# Mutating a nanobody against the cyanelle ATP synthase epsilon chain

The starting design was a 120-residue nanobody, modelled with its CDR loops against a site made largely of strands on the cyanelle ATP synthase epsilon chain of Glaucocystophyceae. Nothing here was measured: every structure and every effect on binding is a prediction.

Target: MSLDVRVIAPNKVIWAKNAEEVILPSQSGMLGILTSHAPLYTALNTGVMKIRNETGWTSIVVMGGFVEVEKNEVLVLVNAGEYVDEIDLSAAKKDVEKALETFNSAEAPKEKEEAAEFLKYAQARLKAVVDK

Starting nanobody: QVQLQESGGGLVQPGGSLRLSCAASGSISLIISMGWYRQDPGKGRELVALIMALGTTKYAGSVKGRFTISRDNAKNTVYLEMSSLKPEDTAVYYCNALVWTPTKGAEQFWGQGTQVTVSS

The predicted pose of the binder on its target:
Amino acid sequence: MSLDVRVIAPNKVIWAKNAEEVILPSQSGMLGILTSHAPLYTALNTGVMKIRNETGWTSIVVMGGFVEVEKNEVLVLVNAGEYVDEIDLSAAKKDVEKALETFNSAEAPKEKEEAAEFLKYAQARLKAVVDK
Amino acid sequence: QVQLQESGGGLVQPGGSLRLSCAASGSISLIISMGWYRQDPGKGRELVALIMALGTTKYAGSVKGRFTISRDNAKNTVYLEMSSLKPEDTAVYYCNALVWTPTKGAEQFWGQGTQVTVSS
């Protein structure tokens, strides 16, 4: 028995494969999903999710979203996401600097809030690469 | 563009039953949730029931056990079976859909509303 897992961003499907375990950054802390998990719908924080299959663990940094779990299906919808293995350390550092500059220069409340969310994501990306 | 078509409202006696329907059409990648909110005079809209993409349901406490939400995936249609209706259930009922679109991600859509009146 395995999980049917989909991880979807607005413009792409990040993951669409079976898995044995999914670990998610939920509002209440890290959430582990195995087969026969009870039905669940909850929001996700920005952070690193992990998926385990036959080849081992895959780490994906994600920017907020939702997860639904039902009958061994796991649907993860995220505002952004990237495989940690594909992130370049130097680029991740530059992206934090750029996101911080954008946040500091934002004046309109909506613009500032959006910049803060992207800054959180950039920081999570860098941390994920460093902690590898 | 997503459009929601509601039906099934009307006048019913206390203790009676109604079935509301809401069909979604248009450019839909994925429906994250569909369901029903209602609006009492002088108040904002409040949740009645939701059904998520994989079938998980949520209900307001005031309707739990009396209302049942279900979905026909083939028709992109959600149903609200309302039973043991009370005068307090009188409201305009609005279909809501949260849709995952290719261009914007999560986006909400609302129906025009349908009146449910439970006459005493």

Numbering is sequential along each chain and follows no antibody scheme. In CDR1, Leu30 and Ile32 lay against target Leu77, with Ile32 also reaching Tyr41. In CDR2, Met52 rested on target Tyr41 and Glu68, and residues 53 to 56 made backbone hydrogen bonds to Glu68. Binder Thr56 added another hydrogen bond to that glutamate, while Leu54 packed against target Glu68, Glu70, Glu73 and Leu75. From CDR3, Trp100 covered target Ile8, Ala9, Pro10, Leu77 and Val78.

Each design was made from the best so far, called the template, and compared with it.

## Design 1

It seemed from the model that the p.Ile32Thr, p.Gly105Asp variant bound less strongly than the template. No reliable pose emerged. Threonine put a hydroxyl where isoleucine had met target Tyr41 and Leu77, and aspartate put a charge where glycine had grazed target Pro10. Either could have been responsible.

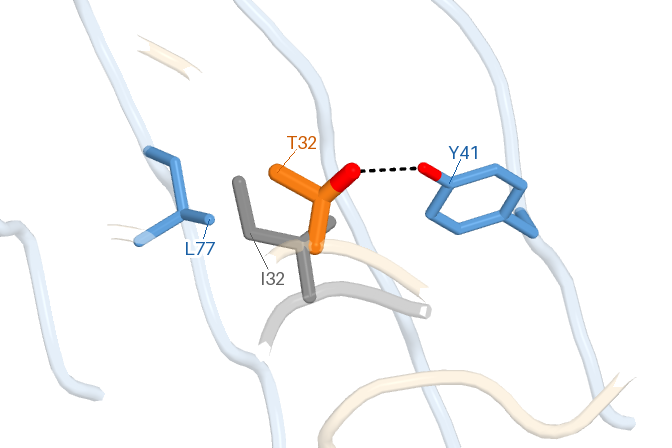
The p.Ile32Thr mutation beside target Tyr41 and Leu77, with the old side chain gray, the new one orange and target residues blue. In every panel, a dashed line is a polar contact in that particular model; the text goes by what most predictions agree on, which may be fewer bonds.

## Design 2

The p.Met52Phe variant was predicted to bind more tightly, and it became the template. Phenylalanine kept methionine's partners, target Tyr41 and Glu68. A rigid aromatic ring may have fitted against the tyrosine better than a flexible chain did.

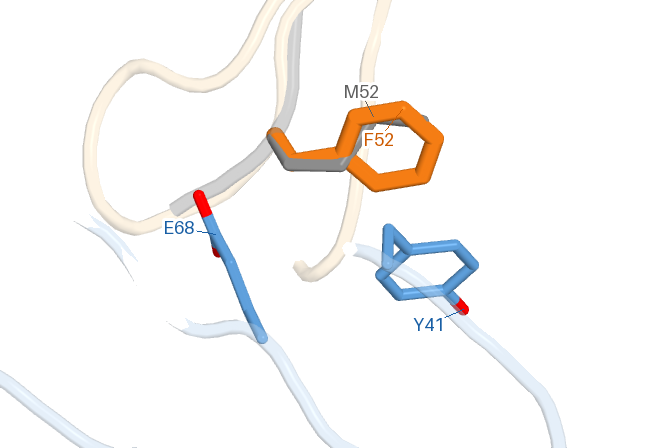
The p.Met52Phe mutation with target Tyr41 and Glu68.

## Design 3

Bearing p.Thr103Ser, the binder had essentially unchanged predicted affinity. Neither residue held a steady target contact from this CDR3 position, so the lost methyl group apparently mattered little.

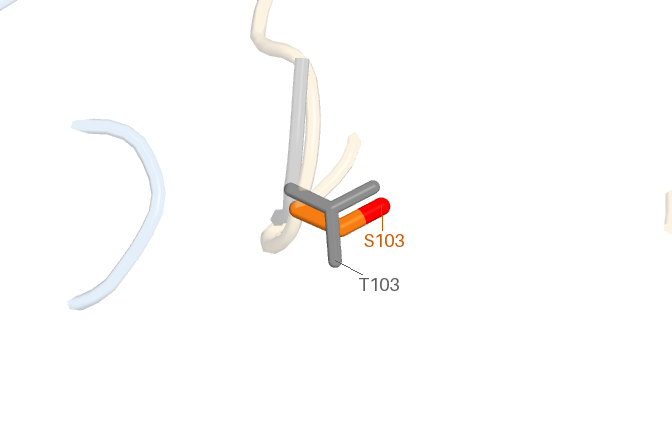
The p.Thr103Ser mutation, with no target residue near enough to draw.

## Design 4

The model suggested that p.Pro102Arg left recognition much as it was. Like proline, arginine only brushed target Pro10 and Asn11, and its charge found no evident partner.

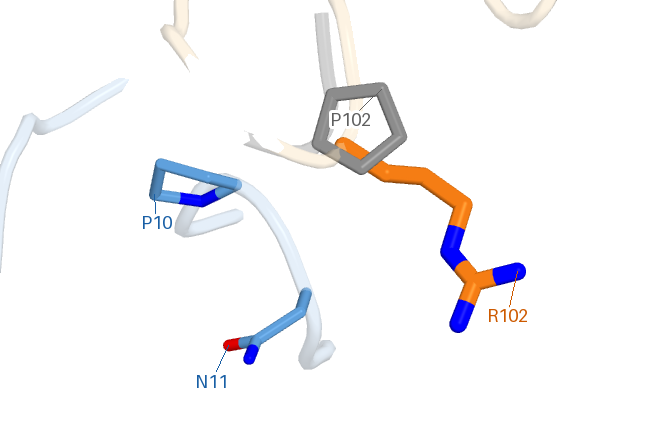
The p.Pro102Arg mutation with target Pro10 and Asn11.

## Design 5

The p.Phe52Ser variant appeared to bind far less strongly in the prediction. It had no dependable pose. A small polar side chain was plausibly a poor substitute for the ring against target Tyr41 and Glu68, though lost bulk need not have been the whole explanation.

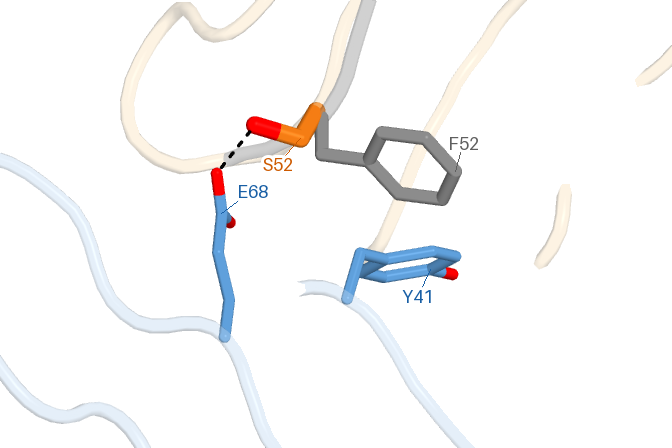
The p.Phe52Ser mutation with target Tyr41 and Glu68.

## Design 6

With p.Phe52Gly and p.Thr101Ile, computed binding was about as tight as the template's. Gly52 scarcely reached target Glu68, and Ile101 lost threonine's light touch on Pro10.

The interface rearranged. Binder Leu50 now met target Tyr41, and Thr56 met Pro39 and Leu40, while Leu30, Leu54 and Trp100 lost target Leu77, Leu75 and Val78, respectively. This repacking may have compensated for the missing ring in a way serine did not allow, although the second mutation clouded the comparison.

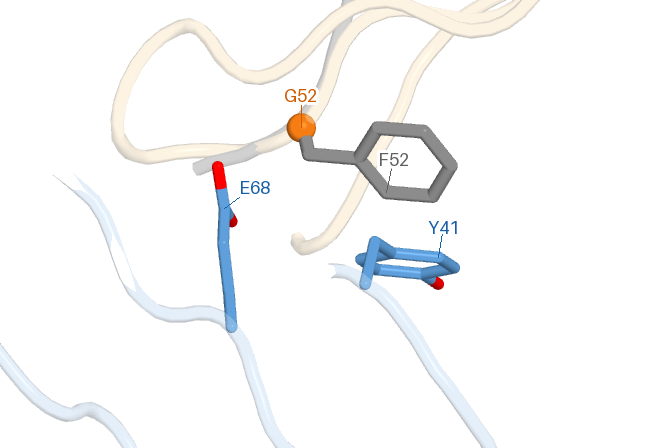
The p.Phe52Gly mutation with target Tyr41 and Glu68.

## Design 7

Carrying p.Thr101Met, the binder was expected to bind with much the same strength. The longer side chain still only skimmed target Pro10, adding no real packing.

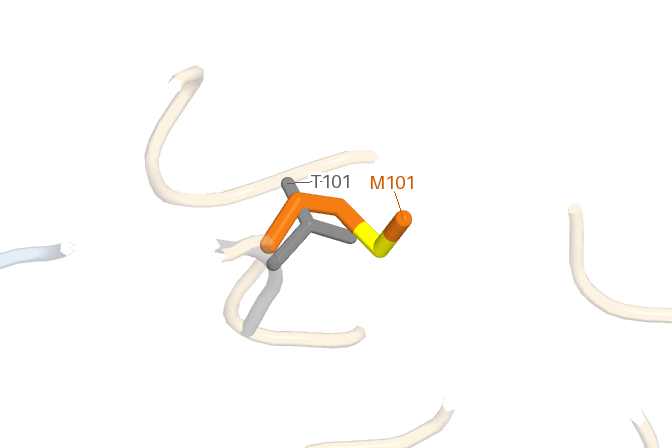
The p.Thr101Met mutation, with no target residue within drawing range.

## Design 8

Our model suggested that p.Thr101Ile with p.Gln108Glu enhanced recognition, and both were carried forward. Neither new side chain contacted the target steadily, but binder Thr103 gained a backbone-to-backbone hydrogen bond with target Pro10. CDR3 may have settled differently, though the credit could not be assigned to either mutation.

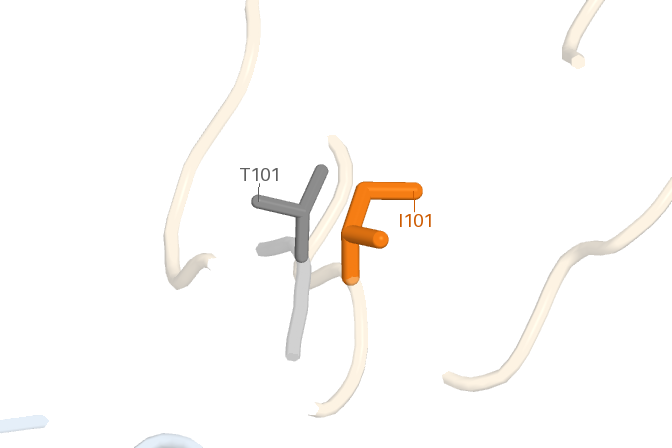
The p.Thr101Ile mutation, with no target residue close enough to show.

## Design 9

It appeared that the p.Thr56Ala, p.Thr103Val variant had far weaker predicted binding. Ala56 kept the backbone bond to target Glu68 but lost threonine's packing there and its other hydrogen bonds to Glu68 and Glu70. Val103 lost the backbone bond to target Pro10 and most of the contact with Asn11, and binder Trp100 left target Ile8. Removing a hydroxyl from beside two carboxylates was a likely cost, but this design did not isolate it.

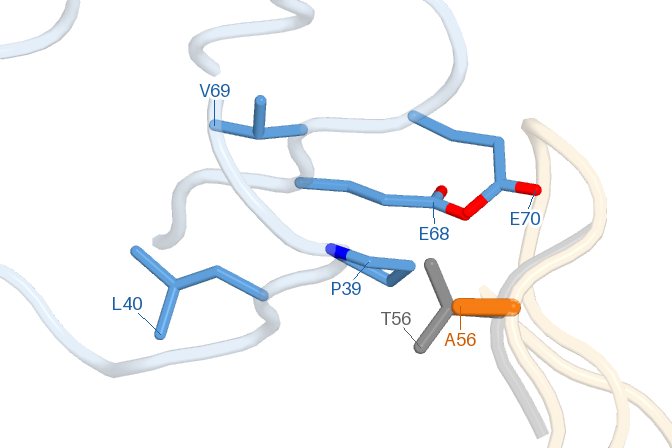
The p.Thr56Ala mutation with target Pro39, Leu40, Glu68, Val69 and Glu70.

## Design 10

The p.Leu30Ile, p.Pro102Glu variant was modelled as a tighter binder and became the template. The contacts did not explain the gain. Ile30 only grazed target Ile8 and Leu77, whereas leucine had packed against Leu77. Glu102 stayed as marginal to target Pro10 as proline had been, and binder Trp100 lost its contact with Ile8.

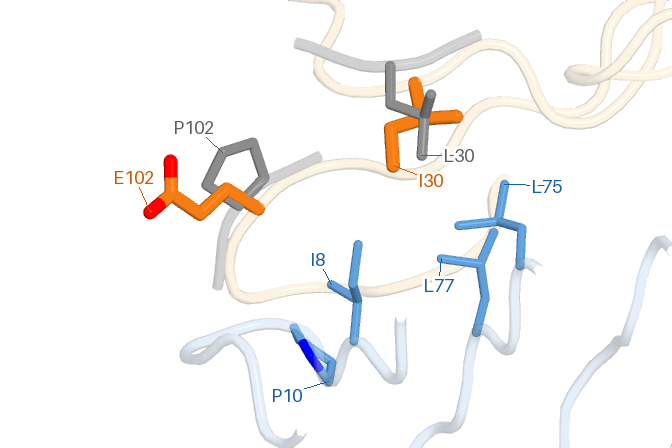
The p.Leu30Ile and p.Pro102Glu mutations with target Ile8, Pro10, Leu75 and Leu77.

## Design 11

Bearing p.Thr103Leu, the binder kept roughly the same predicted strength. Leucine preserved the backbone bond to target Pro10 and added packing against Asn11, to no clear benefit. That bond evidently did not require threonine.

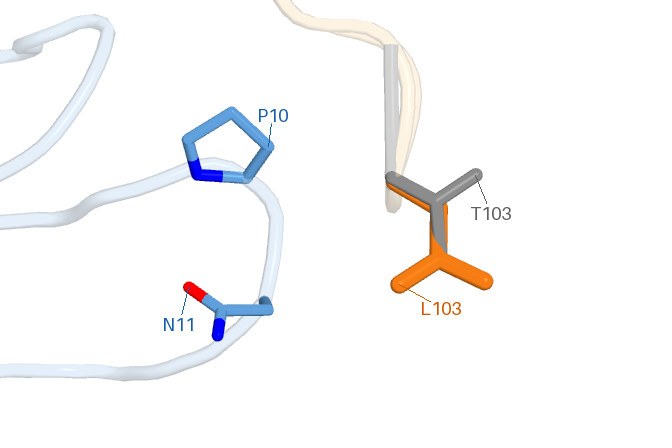
The p.Thr103Leu mutation with target Pro10 and Asn11.

## Design 12

The model indicated that p.Leu54Ile severely hindered recognition. No convincing pose remained. Leucine had lain against target Glu68, Glu70, Glu73 and Leu75 while its backbone bonded to Glu68. Isoleucine is the same size but branches nearer the backbone, so shape probably mattered, either for that packing or for the CDR2 turn.

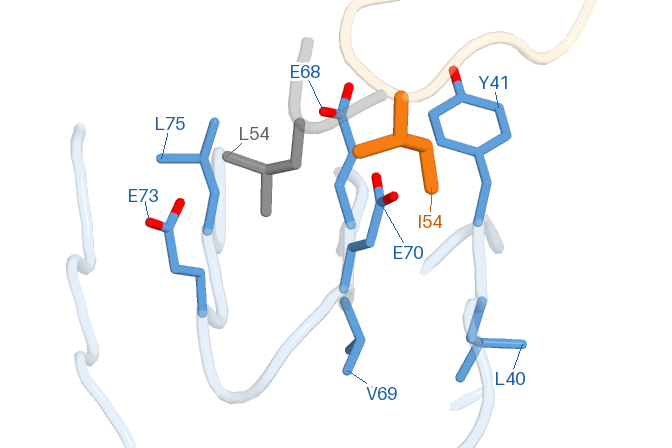
The p.Leu54Ile mutation with target residues including Glu68, Glu70, Glu73 and Leu75.

## Design 13

The p.Leu54Phe, p.Thr56Ile variant seemed, by prediction, to bind far less strongly. It too could not be placed with confidence. The ring may have been too bulky for leucine's place by target Leu75, and Ile56 had no hydroxyl to offer Glu68 and Glu70. The two effects were inseparable.

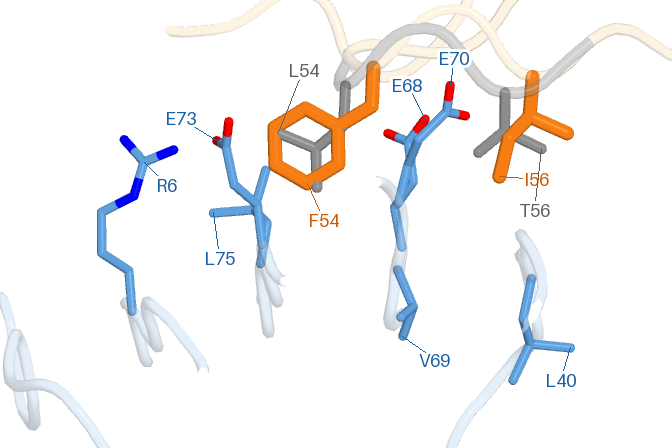
The p.Leu54Phe and p.Thr56Ile mutations with target residues including Glu68, Glu70, Glu73 and Leu75.

## Design 14

Together, p.Thr56Arg and p.Trp100Phe made computed binding much less tight. Despite its complementary charge, Arg56 lost threonine's hydrogen bonds and merely brushed target Pro39, Tyr41, Glu68 and Glu70. Phe100 kept target Ala9, Pro10 and Leu77 but exchanged Val78 for Ile8. The backbone bonds from binder Gly55 to Glu68 and from Thr103 to Pro10 also disappeared, so both loops were disturbed and neither mutation could be singled out.

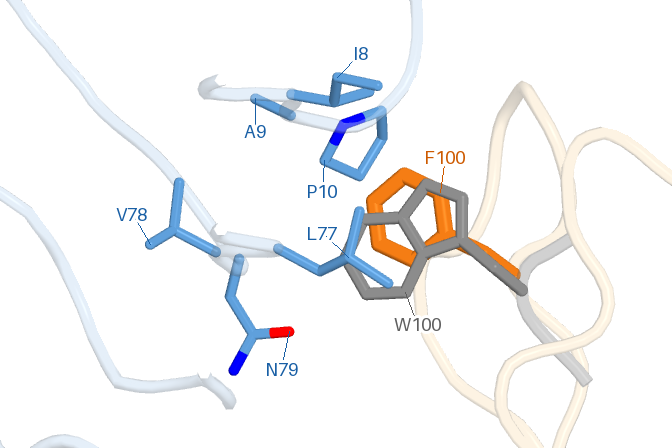
The p.Trp100Phe mutation with target Ile8, Ala9, Pro10, Leu77, Val78 and Asn79.

## Design 15

With p.Trp100Ile, the binder was predicted to bind less strongly. Isoleucine retained target Pro10, Leu77 and Val78 but lost Ala9. Binder Ile30 moved onto target Ile8, Ala9 and Pro10, while Ile32 left Tyr41 and Leu77 and Thr103 lost its backbone bond. The broad indole may have helped hold the surrounding loops in position.

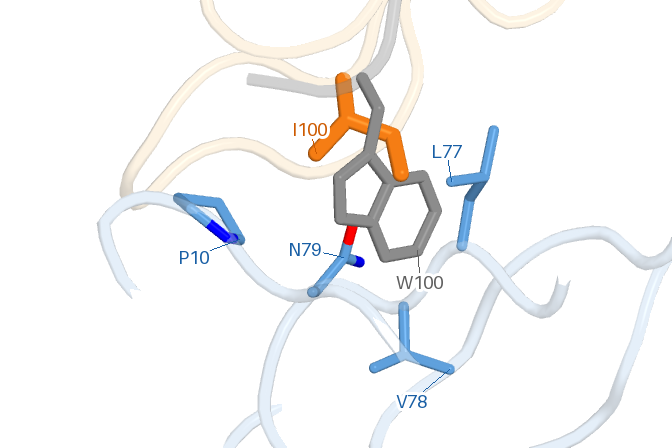
The p.Trp100Ile mutation, with the old binder laid onto the new pose, beside target Pro10, Leu77, Val78 and Asn79.

## Design 16

Our model suggested that p.Ile32Val had little effect on recognition. Valine still packed against target Tyr41 and Leu77, although binder Leu98 lost contact with target Phe66. A slightly smaller hydrophobic side chain apparently sufficed.

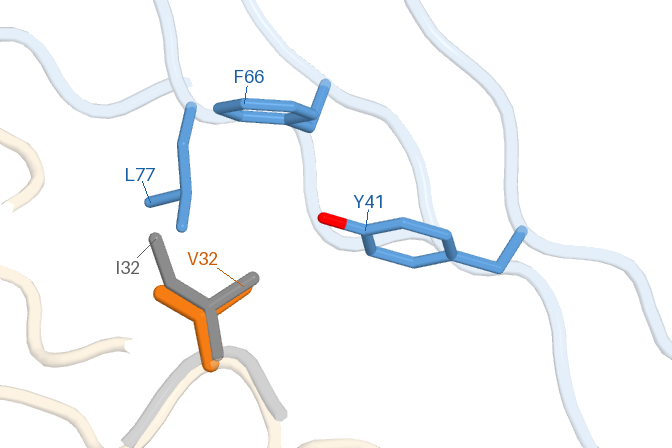
The p.Ile32Val mutation with target Tyr41, Phe66 and Leu77.

## The best design

Design 10 was the best overall, carrying p.Leu30Ile, p.Met52Phe, p.Thr101Ile, p.Pro102Glu and p.Gln108Glu. It was predicted to bind far better than the starting nanobody, with moderate confidence in the modelled interface.

Final nanobody: QVQLQESGGGLVQPGGSLRLSCAASGSISIIISMGWYRQDPGKGRELVALIFALGTTKYAGSVKGRFTISRDNAKNTVYLEMSSLKPEDTAVYYCNALVWIETKGAEEFWGQGTQVTVSS

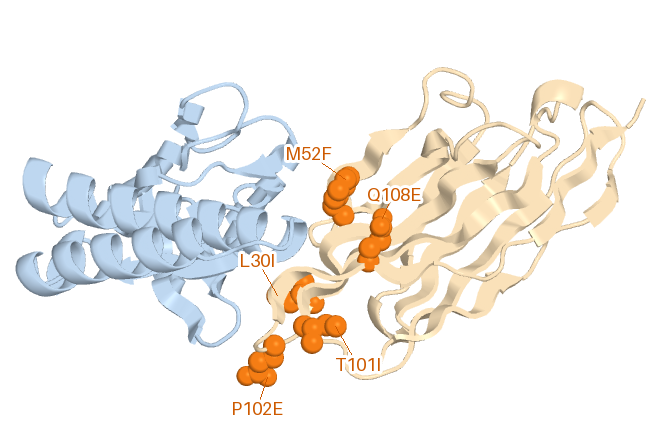
The whole final complex, with the target pale blue, the binder pale orange and side chains that differ from the start as orange spheres.

## What this target wants from a binder

The predictions favored a CDR2 whose backbone, from residues 53 to 56, hydrogen-bonded to target Glu68. They preferred leucine at binder position 54, where even isoleucine was costly. Threonine at 56 bonded to target Glu68 and Glu70, and every design replacing it fared far worse, though each carried a second mutation.

Around this polar anchor, the models favored hydrophobic packing: phenylalanine at 52 against target Tyr41, isoleucine or valine at 32 against Tyr41 and Leu77, and tryptophan at 100 across Ala9, Pro10, Leu77 and Val78. Binder Leu98 also met target Phe66, but was never varied. Positions 101 to 103 accepted varied side chains, and the best design held a backbone bond from 103 to target Pro10.

The predictions argued against serine at 52, reshaping Leu54, shrinking Trp100 and, less certainly, replacing Thr56 or making position 32 polar.